Scientist: A lone tryptophan sits in a loop of our target, a 2'-5' RNA ligase family protein from Pseudomonadota.

The target sequence is: MAISAFAVKVPSAETLVGDLRQRFDATTKLGVPAHITVLVPFMDPQYITPAVLDRVQRALNPVAAFSFSLGRVGRFPATAYLAPEPPEPFIAMTKALVDVFPDFPPYGGEHQGVVPYLTVAHGEPSEADAAAAELQKRLDASGGIVADCASVVLIENSTGRWEELHVFHLPSADTPARDD

The starting binder, a nanobody, is: EVQLLESGGGEVQPGGSLRLSCAASGFTLKHHFMSWYRQAPGKQREWVSTIFNPRVIQYAESVKGRFTISRDNAKNTLYLQMSSLRAEDTAVYYCAKFGDGENILLVNLDNAKYWGQGTLVTVKP

Folding the sequences together gives this model.
Amino acid sequence: MAISAFAVKVPSAETLVGDLRQRFDATTKLGVPAHITVLVPFMDPQYITPAVLDRVQRALNPVAAFSFSLGRVGRFPATAYLAPEPPEPFIAMTKALVDVFPDFPPYGGEHQGVVPYLTVAHGEPSEADAAAAELQKRLDASGGIVADCASVVLIENSTGRWEELHVFHLPSADTPARDD
Amino acid sequence: EVQLLESGGGEVQPGGSLRLSCAASGFTLKHHFMSWYRQAPGKQREWVSTIFNPRVIQYAESVKGRFTISRDNAKNTLYLQMSSLRAEDTAVYYCAKFGDGENILLVNLDNAKYWGQGTLVTVKP
């Protein structure tokens, strides 16, 4: 049995957190780069047909490409993360997918609402504490990063590693109107 | 320490119903893939059902429409509601947990890591 997920890759974050992720986030060993999850779990990849891909793209089309920043450390008990600002476009992408695929709510329906985040450490609370403290020192020194979201990737784990199945491009935010 | 304790097994007539329970301790059930397996005498253990949440559920073909997996997050308990029971459903039923981590991206769905001791279900002839 395999599953899939929608994510936004954030390669520019690797400069800030890549070494911390290697030490404290076991998903790096499964092929997962620095990312913000949009929706997990999604369907078993064997059921992802071209028609499903088309429905996904149409669901995402109302969400324009956007810029966001990563400059704030957040915590769950065993997790240290960066919180994106603004979070609303990420939440909109999640809601758009759930509206079309209601059998796949975020984290399977266990949470009221979705909080987008980029995981830096996950596992032991003491390691998450250490990672958060180091991350905060780096943010104090650098101010964080600004990144763009222009696409959402669909990844799947049928091989035991997370690999890209498809890339969905978001429309441009700025289309000039023409008068005539 | 992860522990899984099954209960609710017993004897039932064909066409009857049982609800199995699996009390979980040492972890919070709601963020983990959980499964039921069964093993009939002299047979290999076979997969019955897996749940992540009420909307992410799979069943073996042999039990679809007759069995319902569910959970109660407040009680940290997994359930298997069995109905329309048949003689071939006679088995020891095991609760199983995948992985040590709570991160969905770390789950290995081909290999359950923790098992309960099982509860016997006997469907009388």

Numbering runs sequentially along each chain, with no antibody scheme.

Colleague: Structures and outcomes here are all computed, not measured. The start has no reliable pose on the target. Each candidate is made from the parent, the best design so far.

Scientist: Take Thr50Ile, Asn53Tyr and Pro54Gln in the binder's CDR2 loop, with Leu106Trp in CDR3. Would you estimate that they strengthen, weaken or preserve binding?

Colleague: Weaken it, by this estimate. The pose stays uncertain, so no contact explains why.

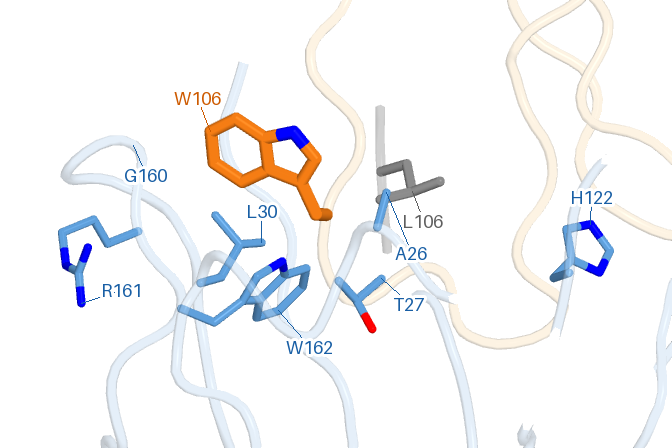
Leu106Trp is shown with the old side chain gray, the new one orange, and target residues including Ala26, Thr27 and Trp162 blue. The close-ups each come from a single predicted structure, whose polar contacts are dashed; some don't hold up in repeat predictions, and the text doesn't count them.

Scientist: I need a binder at least as good as the start. Does Leu106Lys with Leu109Ile, both in CDR3, clear that bar?

Colleague: No, it is predicted to fall short, again without a dependable pose.

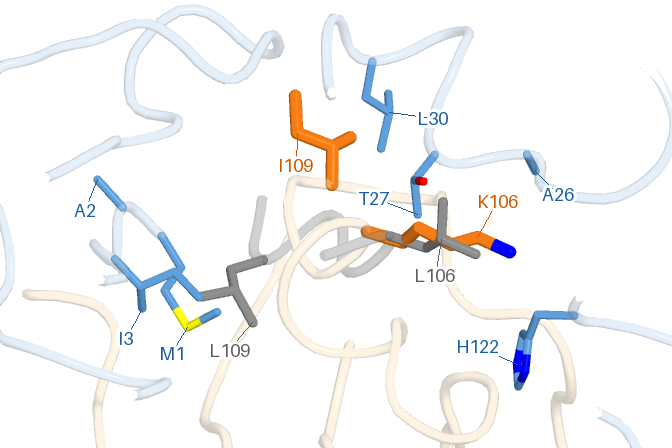
Leu106Lys and Leu109Ile are shown with target Met1, Thr27 and Leu30.

Scientist: What is Phe33Arg in CDR1, with Asn103Glu and Leu109Arg in CDR3, likely to do?

Colleague: Diminish binding, the prediction says. The added charges bring no settled pose, and the start remains the parent.

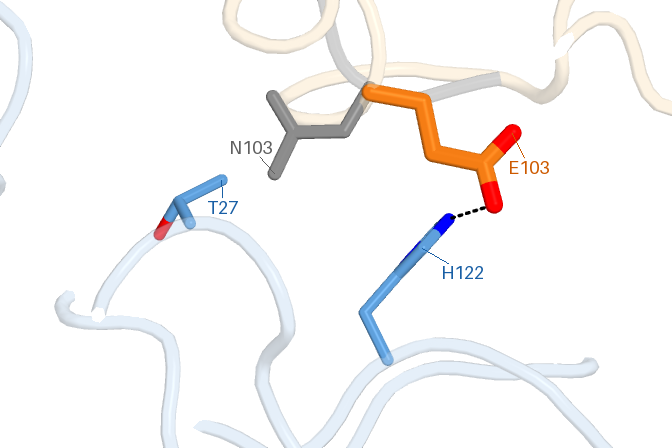
Asn103Glu is shown with target Thr27 and His122.

Scientist: Summarise the consequence of Val56Tyr in CDR2 with Gly101Asn, Glu102Arg and Val107Ile in CDR3.

Colleague: Greatly enhanced predicted binding, and a credible pose. Tyr56 lies against the target's first three residues and Asp44, hydrogen bonding to the Ala2 backbone. Asn101 hydrogen bonds to target Glu110 and the Tyr107 backbone. Arg102 rests against target Phe76, Tyr107 and His111, bonding to the histidine, while Ile107 meets target Met1. Removing a negative charge near Glu110 may help, but no mutation is isolated. All four carry forward.

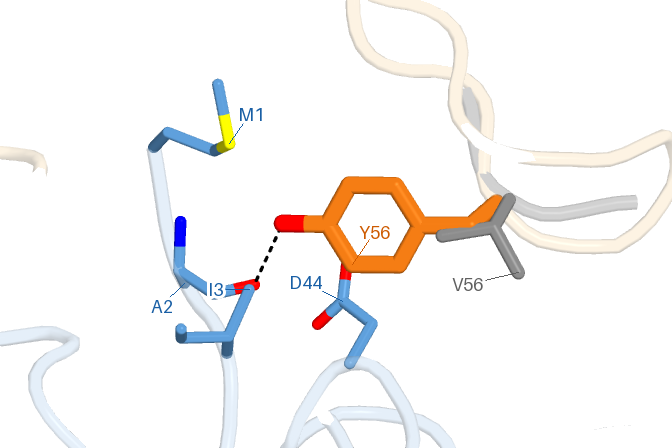
Val56Tyr is shown with target Met1, Ala2, Ile3 and Asp44, the old binder laid onto the new pose.

Scientist: Next come Thr50Met, Phe52Ser, Gln58His and Asn101Gln. In CDR2, Thr50 touches target Met1, Phe52 touches target Pro41 and Gly108, and Gln58 hydrogen bonds to target Ala2 and Asp44. Asn101 has the bonds you just described. Is binding strengthened, weakened or preserved?

Colleague: Greatly weakened, by this estimate. Met50, His58 and Gln101 keep some of those partners, but Ser52 holds nothing steadily, and Tyr56 loses its hydrogen bond. Taking an aromatic ring off the target's proline is a plausible cause.

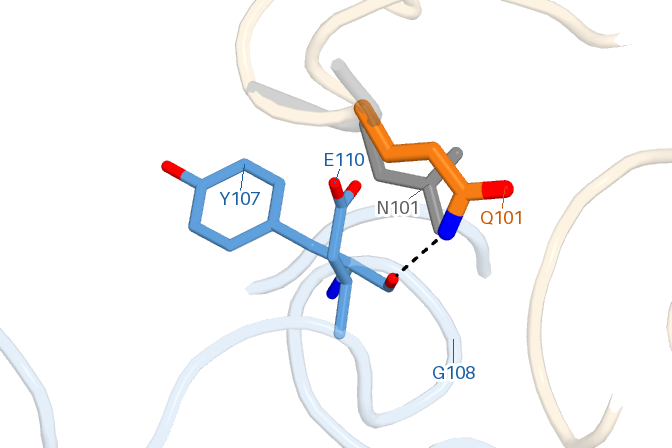
Asn101Gln is shown with target Tyr107, Gly108 and Glu110.

Scientist: His32 in CDR1 touches target Glu110, and Leu106 sits on the target's helical Ala26 and Thr27. Is His32Asn with Leu106Met at least as good as the parent?

Colleague: No, its modelled binding falls short. Asn32 only grazes Glu110 and Met106 loses Ala26, although binder Asn108 gains contact with target Leu30 and Asn157. Flexible methionine may fit the helix less snugly than a branched side chain.

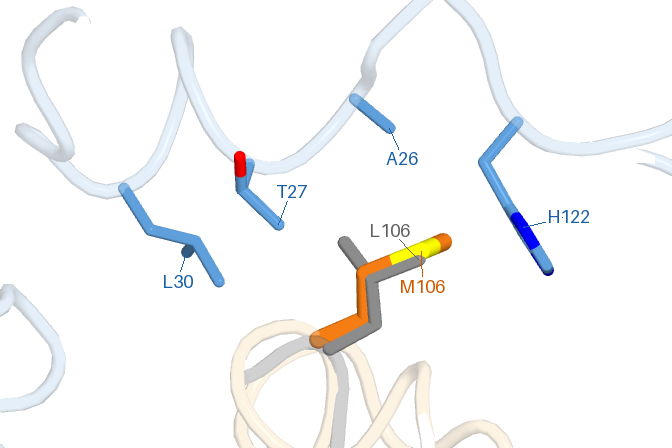
Leu106Met is shown with target Ala26, Thr27 and Leu30.

Scientist: Consider His32Tyr, Gln58Asn, Asp100Arg and Leu105Ser. His32 and Gln58 sit as before. In CDR3, Asp100 hydrogen bonds to target His111 near the like-charged Glu110, and Leu105 lies on that target tryptophan, Trp162, bonding to it through its own backbone. What is the likely effect?

Colleague: Sharply diminished predicted binding, with no trustworthy pose. Serine may leave the tryptophan without a nonpolar partner, though the other mutations could also be responsible.

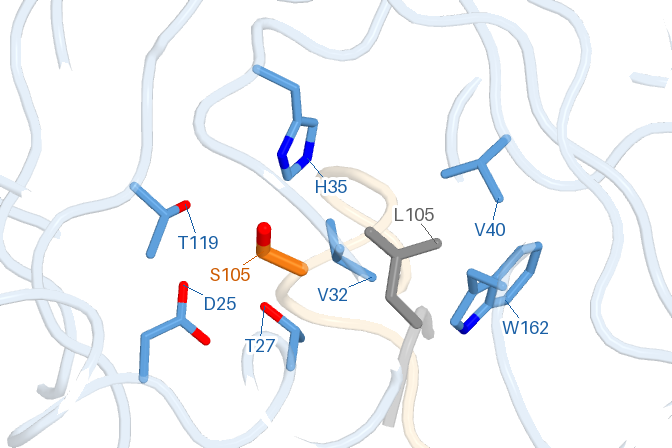
Leu105Ser is shown with target Thr27, Val32 and Trp162, the candidate laid onto the parent's pose.

Scientist: Summarise His32Phe, Asp100Asn, Arg102Lys and Asn108Arg. The first three positions face the target around Glu110 and His111, while Asn108 just brushes target Met1, Asn157 and Gly160.

Colleague: Much reduced binding in the prediction, and no clear pose to explain it. Both candidates that remove Asp100's charge fare badly, so easing its apparent repulsion is no sure gain. Both also put a larger ring at position 32, which confounds the reading.

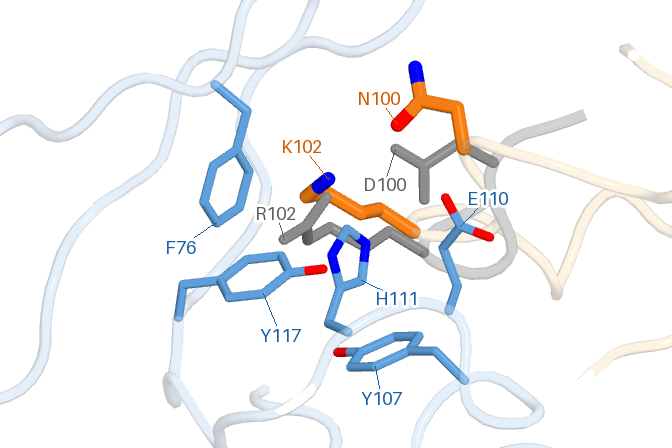
Arg102Lys and Asp100Asn are shown with target Phe76, Tyr107, Glu110 and His111.

Scientist: Gln58 bonds to target Ala2 and Asp44, and Leu109 touches target Leu30. What is your estimate for Gln58Asn with Leu109Ile?

Colleague: Binding is roughly preserved, by this estimate, and the parent stays. Ile109 keeps Leu30, while the shorter Asn58 loses both hydrogen bonds, suggesting that they contribute little.

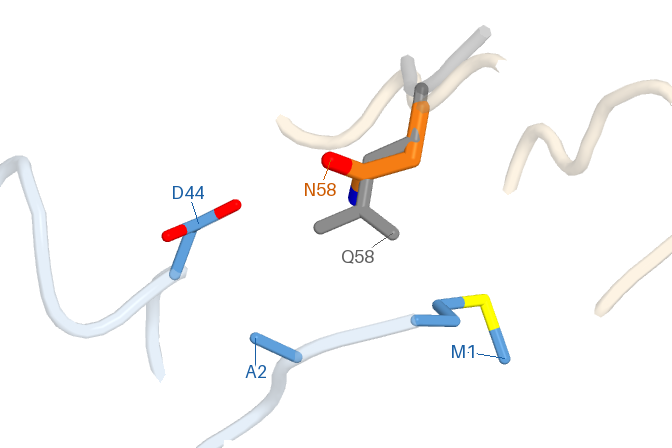
Gln58Asn is shown with target Met1, Ala2 and Asp44.

Scientist: Tyr56 holds the target's N-terminus, Arg102 its aromatic cluster and Leu105 its tryptophan. Does a candidate with Tyr56Leu, Arg102Ile and Leu105Val clear the parent's bar?

Colleague: Yes, it about matches it in the prediction, without replacing it. The pose shifts: Leu56 meets target Ile3, Pro41, Asp44 and Phe104, Ile102 keeps target Tyr107, and Val105 moves to target Ala26 and Thr27. New nonpolar packing may offset the lost hydrogen bonds.

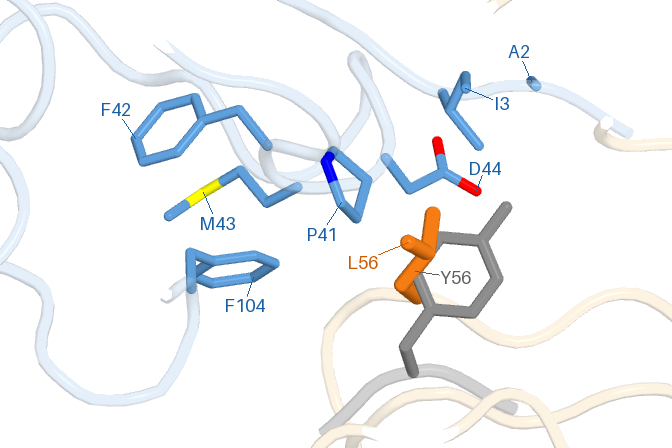
Tyr56Leu is shown with target Ile3, Pro41, Asp44 and Phe104.

Scientist: What are His31Tyr in CDR1 and Gly99Lys and Asn103Ser in CDR3 likely to do? His31 bonds to the target's Gly108 backbone and touches its Gly109 and Glu110. Gly99 skims that glutamate, and Asn103 hydrogen bonds to target His122.

Colleague: Enhance binding, as modelled, so this becomes the parent. Tyr31 rests on Glu110, Ser103 keeps the His122 bond, and Lys99 has no stable partner. The gain may be indirect, since binder Trp47, Phe52 and Asp100 newly touch target Met1, Tyr107 and His122, respectively.

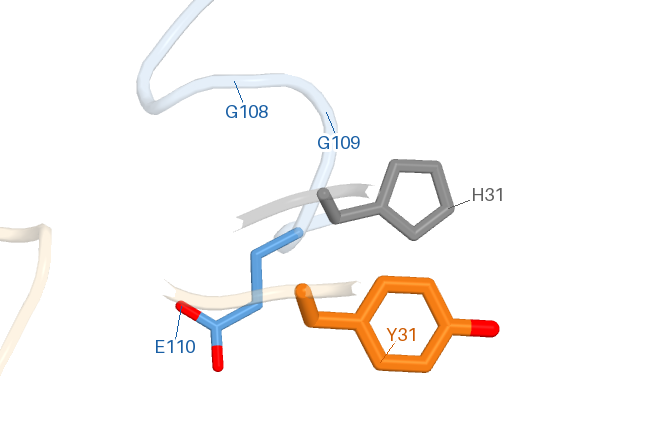
His31Tyr is shown with target Gly108, Gly109 and Glu110.

Scientist: Asn53 hardly reaches target Gly108, and Leu106 still sits on target Ala26 and Thr27. Summarise Asn53Thr with Leu106Ile.

Colleague: Greatly enhanced computed binding, and both carry forward. Thr53 settles against target Pro105 and Gly108, and Ile106 adds target Leu30 to its helix contacts. Binder Phe33 also gains target Tyr107 and Gly108. Both new side chains branch next to the backbone, which may firm up the packing, though their shares cannot be separated.

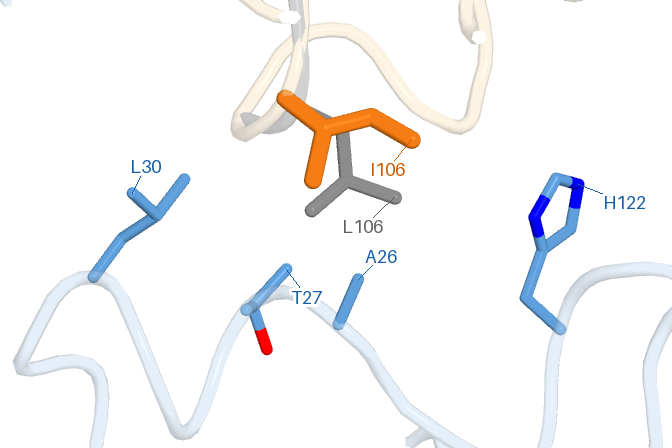
Leu106Ile is shown with target Ala26, Thr27 and Leu30.

Scientist: In this parent, Phe52 covers target Met1, Ile3 and Pro41. Tyr56 lies against target Pro41, Phe42, Met43 and Phe104, bonding to the Phe42 and Asp44 backbones. Ser103 holds target His122. Do Phe52Asn, Tyr56His and Ser103Asn strengthen, weaken or preserve binding?

Colleague: Weaken it severely, by this estimate, leaving no reliable pose. An earlier parent accommodates Asn103, so I suspect the smaller, more polar residues facing that hydrophobic patch.

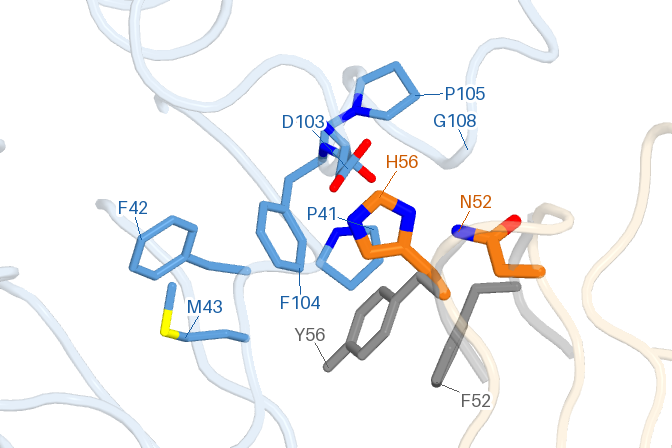
Tyr56His and Phe52Asn are shown with target Pro41, Phe42, Met43 and Phe104, the candidate laid onto the parent's pose.

Scientist: Arg55 in CDR2 forms a salt bridge with target Asp103, while Tyr56, Asn101 and Ser103 make the hydrogen bonds we have discussed. Do Arg55Ser, Tyr56Val, Asn101Val and Ser103Gln together clear the bar?

Colleague: No, predicted binding falls far short, and the pose becomes uncertain. Losing the salt bridge may matter, and valine may be too short to reach the patch that tyrosine or leucine covers from position 56.

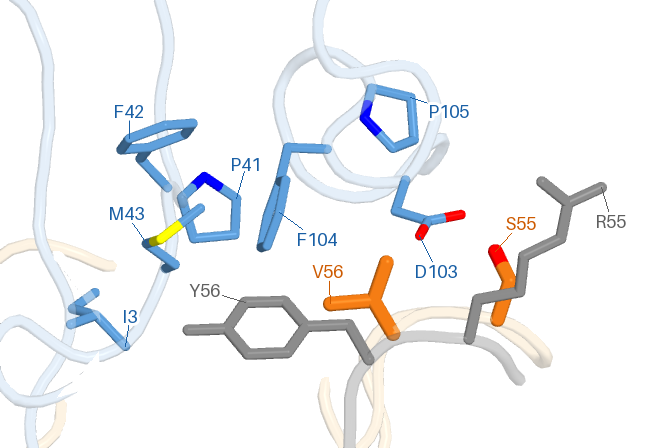
Tyr56Val and Arg55Ser are shown with target Pro41, Asp103 and Phe104.

Scientist: His32 now only grazes target Glu110, Asn101 bonds to target Tyr107 and Glu110, and Ser103 to target His122. What are His32Lys, Asn101Leu and Ser103Asn likely to do?

Colleague: Next to nothing to predicted binding, so the parent stays. Lys32 forms a salt bridge with Glu110, while Leu101 and Asn103 keep their neighbours without the hydrogen bonds. The gains and losses may cancel.

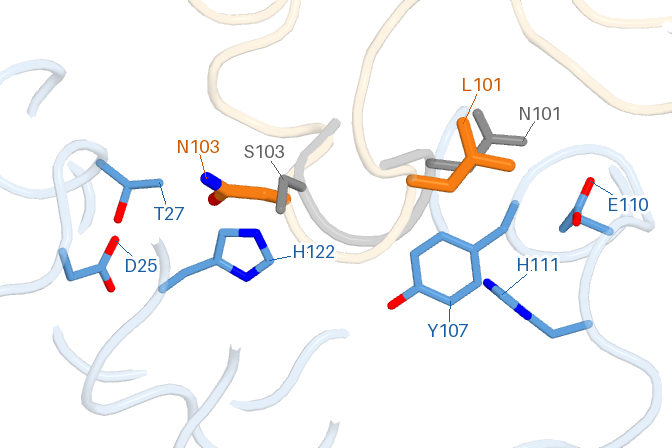
Asn101Leu and Ser103Asn are shown with target Tyr107, Glu110 and His122.

Scientist: Which design comes out best overall?

Colleague: The one carrying His31Tyr, Asn53Thr, Val56Tyr, Gly99Lys, Gly101Asn, Glu102Arg, Asn103Ser, Leu106Ile and Val107Ile. It is predicted to bind far better than the start, with a confidently modelled interface.

Its sequence is: EVQLLESGGGEVQPGGSLRLSCAASGFTLKYHFMSWYRQAPGKQREWVSTIFTPRYIQYAESVKGRFTISRDNAKNTLYLQMSSLRAEDTAVYYCAKFKDNRSILIINLDNAKYWGQGTLVTVKP

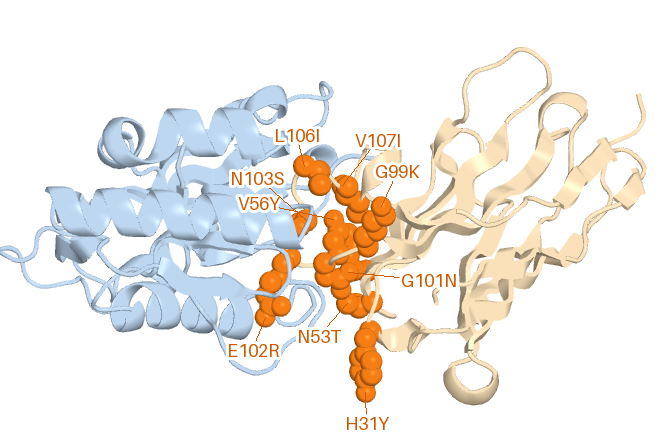
The whole final complex is shown with the target pale blue, the binder pale orange and the side chains that differ from the start as orange spheres.

Scientist: So what does this target want from a binder?

Colleague: The predictions favor large hydrophobic side chains in CDR2, Phe52 and Tyr56, over the patch around target Pro41, with compact Thr53 alongside and Arg55 paired with target Asp103. In CDR3 they favor branched nonpolar residues: Ile104 by target Val40, Leu105 on target Trp162, Ile106 and Leu109 at the target helix bearing Leu30, and Ile107 on target Met1. Binder positions 100 to 103 supply hydrogen bonds around target Glu110, His111 and His122, although 101 and 102 accept nonpolar residues in some combinations.

They disfavor small or more polar replacements at binder positions 52, 56 and 105, tryptophan, lysine or methionine at 106, and replacing Asp100. Each warning comes from mutations made together, so none is established for a single position.